Researcher: The site on this target, an HK97 gp10 family phage protein, mixes greasy helical surface with charged side chains and a loop. How can a nanobody cover the nonpolar parts without stranding a polar group?

The target sequence is: MAGGSGRVRVDGLNKAVRALRKSGADMQDMSVLMHAIGMTVVLAARPEAPYLSGALQGTIRAGRGKTKAVVRAGSARVPYAGVEHYGWPAHNIPAHPFLTDALRSQQADIYDQLDRGLMAILAKNGLPD

The starting nanobody is: EVQLVESGGGLVQAGESLRLSCAASGSISSFYLIGWYRQPPGKQREGVAAILRNGEIKYAESVKGRFAISKANAKNTVYLQMNSLRPEDTAVYYCKVETFDAEYWGQGTQVTVSS

Modeller: Every structure and binding effect here comes from calculation, not measurement. Numbering runs sequentially along each chain, without an antibody scheme. Each variant is built on and compared with the incumbent, the best design so far.

Researcher: Take E98Y with D101Y, in the nanobody's CDR3. E98 forms a salt bridge with target K22, and D101 rests against target K15.

Modeller: The pair is computed to be favorable and becomes the incumbent. Y98 packs on target L122 and Y101 stays against K15, while the binder's E56 leaves target A123. Nonpolar packing may outweigh the lost salt bridge, though neither substitution is isolated.

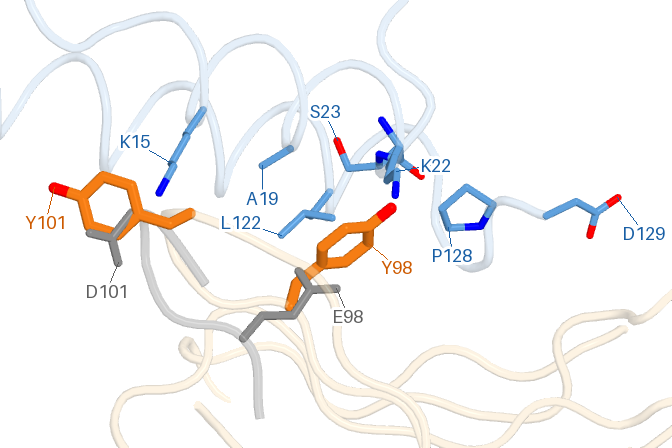
E98Y and D101Y near target K15, K22 and L122, with old side chains gray, new ones orange and target residues blue. Throughout, dashed lines are the polar contacts of just the one model drawn; the description keeps to bonds found in a majority of the models.

Researcher: What about L52E in CDR2? The leucine lies against target M119, L122 and A123.

Modeller: It is a much poorer predicted binder, and no reliable binding geometry emerges. A carboxylate on that nonpolar patch would probably shed water without finding a compensating partner.

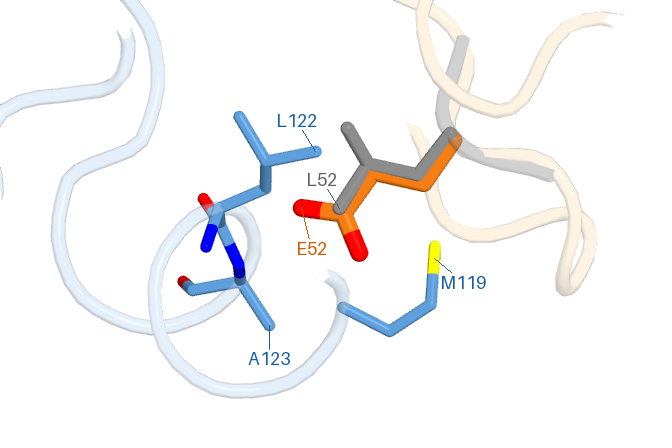
L52E overlaid on the incumbent's pose, with target M119, L122 and A123.

Researcher: F100Y adds a hydroxyl to a CDR3 ring that touches target A16, Y111 and L114.

Modeller: That variant underperforms badly in silico, and its placement is uncertain. The largely nonpolar pocket may have no room or hydrogen-bond partner for the hydroxyl.

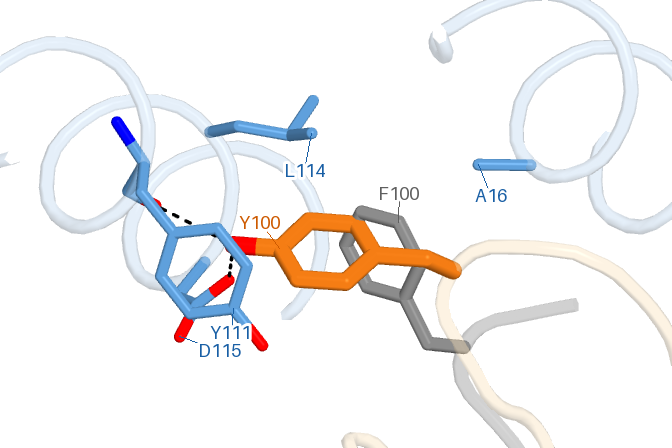
F100Y beside target A16, Y111, L114 and D115.

Researcher: In CDR2, N54 leans on target M119. How does N54V fare?

Modeller: It is computed to be strongly unfavorable, with no dependable pose. The contact alone doesn't explain that. Asparagine can adopt turn conformations that suit valine poorly, so the loop's shape may suffer.

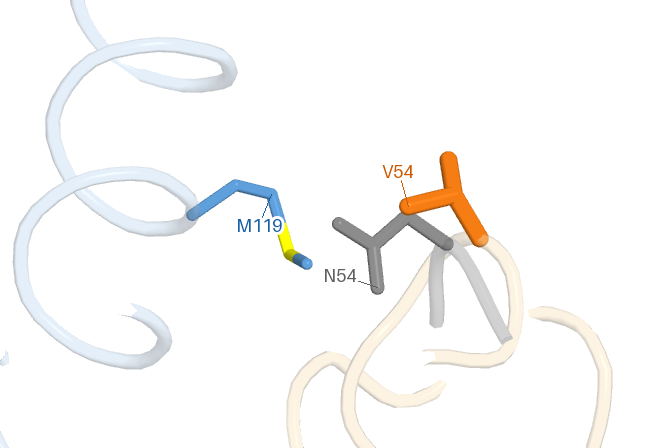
N54V superimposed on the incumbent's pose, beside target M119.

Researcher: Consider L52I with F100G. L52 covers target M119, L122 and A123, while F100 meets target A16, Y111 and L114.

Modeller: The combination is a poorer predicted binder and cannot be placed with confidence. Glycine would vacate the phenylalanine's pocket and isoleucine would reshape the other contact, so either could contribute.

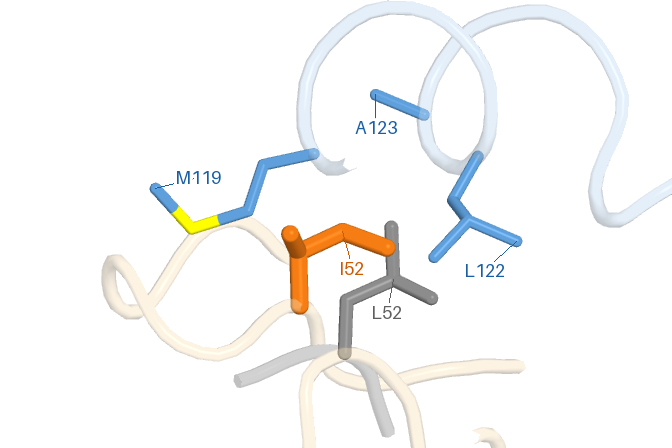
The L52I substitution with target M119, L122 and A123.

Researcher: In CDR1, Y32 hydrogen-bonds to target D115 and packs against it, L118, M119 and L122. What does Y32N do?

Modeller: It outperforms the incumbent in silico and replaces it. N32 keeps the D115 hydrogen bond and still touches L118 and M119. Elsewhere, the binder's L33 gains contact with target P128, and its K58 adds hydrogen bonds to the backbone of target L122 and N125, although L52 leaves target A123 and K58 leaves G126. The smaller side chain may let the surfaces settle differently.

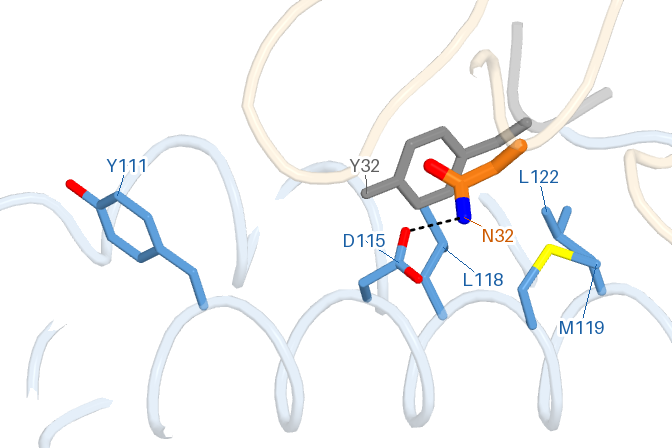
Y32N among target D115, L118, M119 and L122.

Researcher: And N32Y with F100W? N32 has the contacts just described. F100 now packs on target A16, Y111, L114, D115 and L118, and its backbone hydrogen-bonds to that of A16.

Modeller: Together they are computed to be unfavorable. Y32 touches M119 and L122 but makes no bond to D115. W100 keeps L114, D115 and L118 while losing A16 and Y111. Extra bulk may displace the loops, but the returning tyrosine, already disfavored, prevents blaming tryptophan alone.

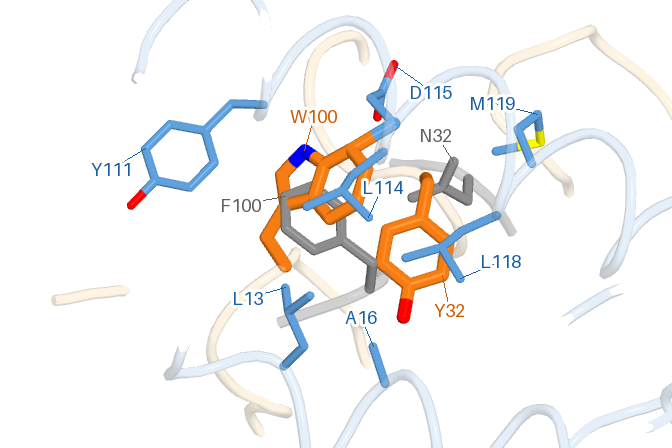
F100W and N32Y with target A16, Y111, L114, D115, L118 and M119.

Researcher: Suppose L33F accompanies L52G. L33, in CDR1, touches target L122 and P128, and L52 also touches L122.

Modeller: This is a far poorer predicted binder, lacking any trustworthy pose. Glycine removes cover from L122, and a rigid ring at 33 may crowd its surroundings. Their effects cannot be separated.

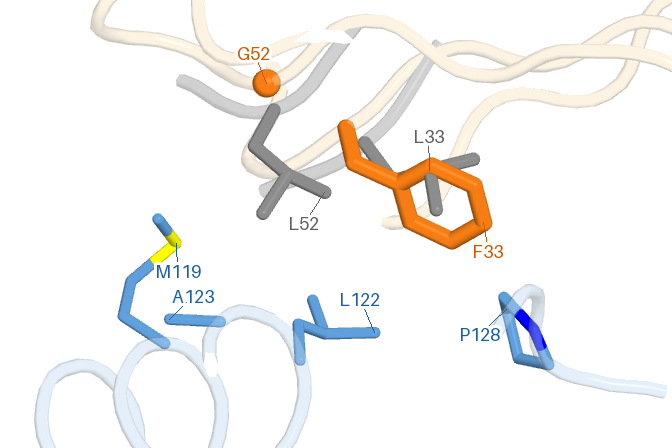
L33F and L52G laid over the incumbent's pose, with target M119, L122, A123 and P128.

Researcher: K58, in CDR2, hydrogen-bonds to the backbone of target L122, A123 and N125, and packs on A123 and L127. What happens with K58L?

Modeller: It underperforms by a wide margin in silico. L58 touches target G126 and L127, but the hydrogen bonds vanish. Lysine's ammonium group probably satisfies exposed carbonyls where the target helix ends, which leucine cannot do.

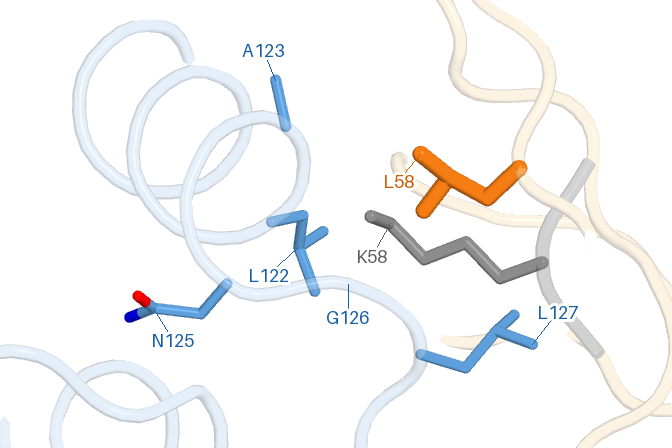
K58L beside target L122, A123, N125, G126 and L127.

Researcher: How about L33D with F100T? L33 meets target L122 and P128, and F100 occupies the pocket bordered by target A16, Y111, L114 and L118.

Modeller: The computed effect is very unfavorable, and the binding arrangement is unresolved. Both substitutions bring smaller, polar groups to nonpolar surfaces, plausibly weakening packing and making water costlier to remove.

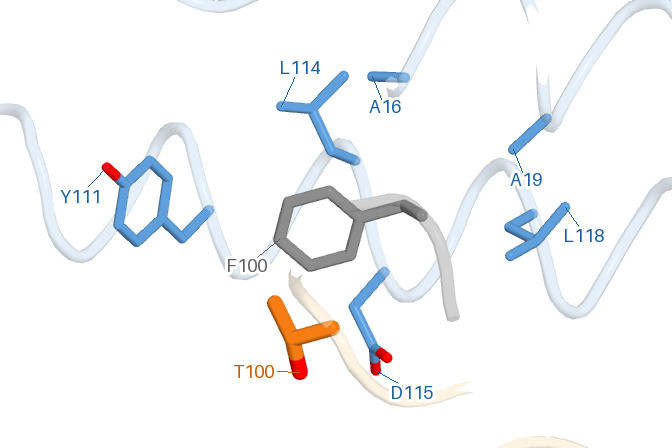
F100T overlaid on the incumbent's pose, near target A16, Y111, L114 and L118.

Researcher: Then L33M alone, replacing that same leucine against target L122 and P128?

Modeller: It is a better predicted binder and is carried forward. M33 retains P128 but no longer touches L122, so the contacts don't explain the gain. A flexible, unbranched nonpolar chain may simply fit more comfortably.

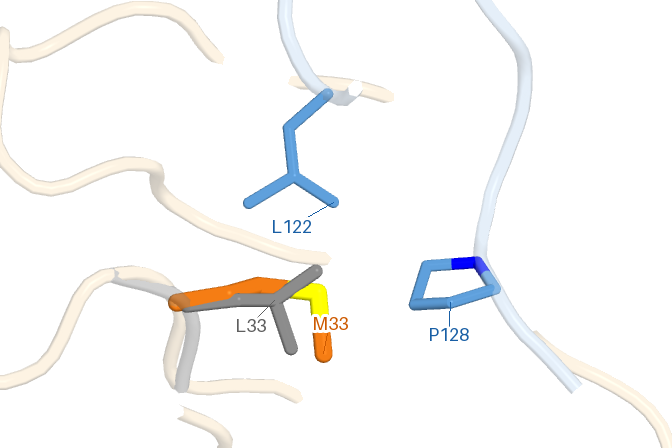
L33M with target L122 and P128.

Researcher: Take Y98S with Y101I. Y98 now packs on target A19, L118, L122 and P128, and hydrogen-bonds to S23 and the A19 backbone. Y101 only grazes target K15.

Modeller: The variant falls far short of the incumbent in silico, without a credible pose. Serine is probably too small and polar to cover the tyrosine's patch, although I101 may also contribute.

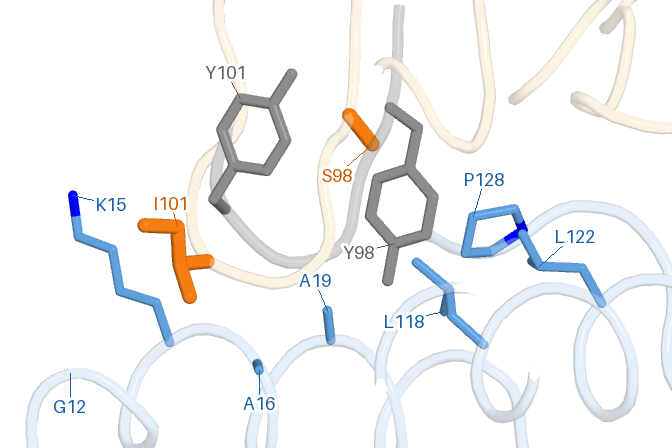
Y98S and Y101I with target K15, A19, L118, L122 and P128.

Researcher: What of K96V with Y101D? K96, in CDR3, hydrogen-bonds to the backbone of target D129 but lies near the like charge of target K22. Y101 just brushes target K15.

Modeller: They are computed to be highly unfavorable, and no convincing complex forms. Losing the D129 bond may cost more than relieving the repulsion gains. Aspartate at 101 also undoes an earlier substitution, so the cause is ambiguous.

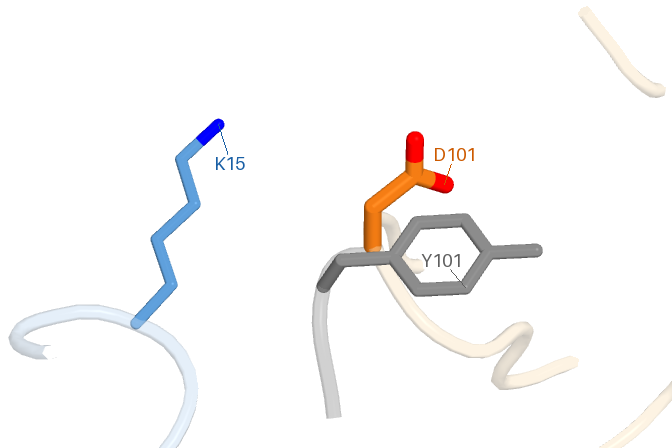
Y101D superimposed on the incumbent's pose, beside target K15.

Researcher: And Y98T by itself? The tyrosine spans target A19, L118, L122 and P128, and hydrogen-bonds to S23 and A19.

Modeller: That gives a much poorer predicted binder. T98 reaches only L118, and the binder's M33 shifts from target P128 to L122. As with serine, a short polar side chain seems to leave this patch inadequately covered.

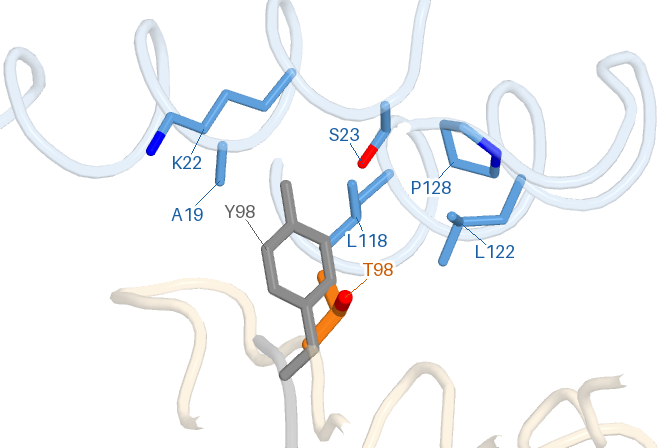
Y98T among target A19, S23, L118, L122 and P128.

Researcher: How does L52I do on its own? In this incumbent, L52 contacts target L122 and A123.

Modeller: It underperforms severely in silico. I52 keeps L122 but loses A123, and the binder's K58 loses its bond to the backbone of target N125. Branching nearer the backbone may disturb the fit, so nonpolar character alone seems insufficient here.

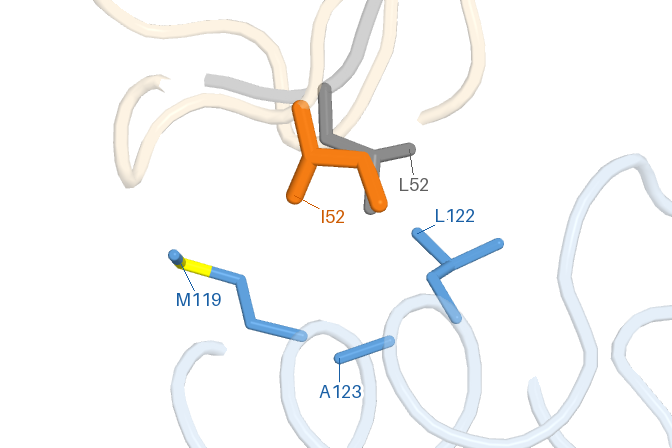
L52I next to target M119, L122 and A123.

Researcher: Consider Y98L with F100I. Y98 has those same packing contacts and hydrogen bonds. F100 touches target A16, Y111, L114 and D115, with a backbone hydrogen bond to A16.

Modeller: The pair is computed to be favorable and becomes the incumbent. L98 packs only on target P128. I100 preserves the backbone bond and touches A16, Y111, L114 and L118, while the binder's Y101 gains contact with target Y111. Aliphatic side chains may seat CDR3 better, and the tyrosine's hydrogen bonds appear dispensable, but neither substitution earns the credit alone.

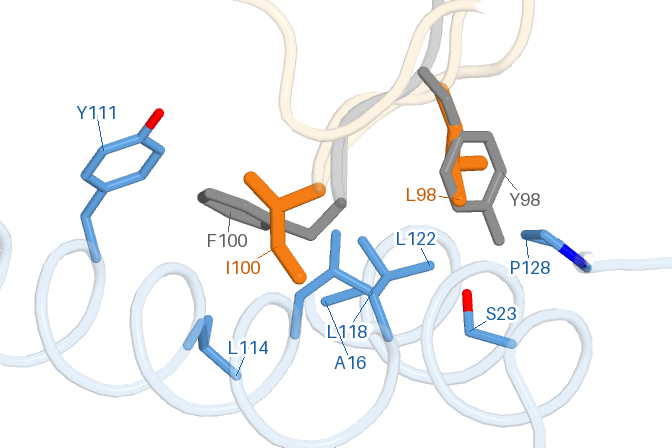
F100I and Y98L with target A16, Y111, L114, L118, L122 and P128.

Researcher: Which design is best overall?

Modeller: That last one, carrying Y32N, L33M, E98L, F100I and D101Y relative to the start. It is a far better predicted binder than the starting nanobody, though confidence in its modelled interface is only moderate.

Its sequence is: EVQLVESGGGLVQAGESLRLSCAASGSISSFNMIGWYRQPPGKQREGVAAILRNGEIKYAESVKGRFAISKANAKNTVYLQMNSLRPEDTAVYYCKVLTIYAEYWGQGTQVTVSS

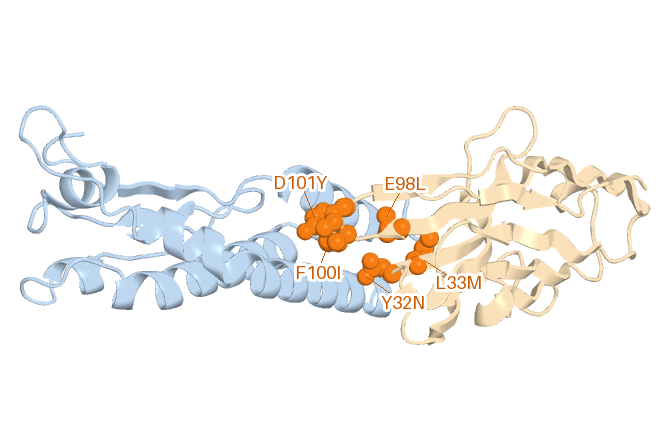
The final complex, with the target pale blue, the binder pale orange and side chains differing from the start as orange spheres.

Researcher: What does this target want from a binder?

Modeller: The predictions favor nonpolar side chains of particular shapes: leucine at binder position 52 against target L122, methionine at 33 and leucine at 98 against target P128, and isoleucine at 100 among target A16, Y111, L114 and L118. The Y101 ring lies against target Y111, though its contribution is never isolated.

Around these they favor polar partners: asparagine at 32 for target D115, lysine at 58 for the backbone at the helix end, and asparagine kept at 54. The binder also retains salt bridges from R53 to target D115 and from E103 to target K22, and hydrogen bonds from framework Y37 and from K96 to the backbone of target P128 and D129, respectively. None of those is tested singly.

The predictions argue against glutamate or isoleucine at 52, valine at 54, leucine at 58, short polar residues at 98 and tyrosine at 100. Aspartate or phenylalanine at 33, and glycine, threonine or tryptophan at 100, are suspect on the weaker evidence of paired substitutions.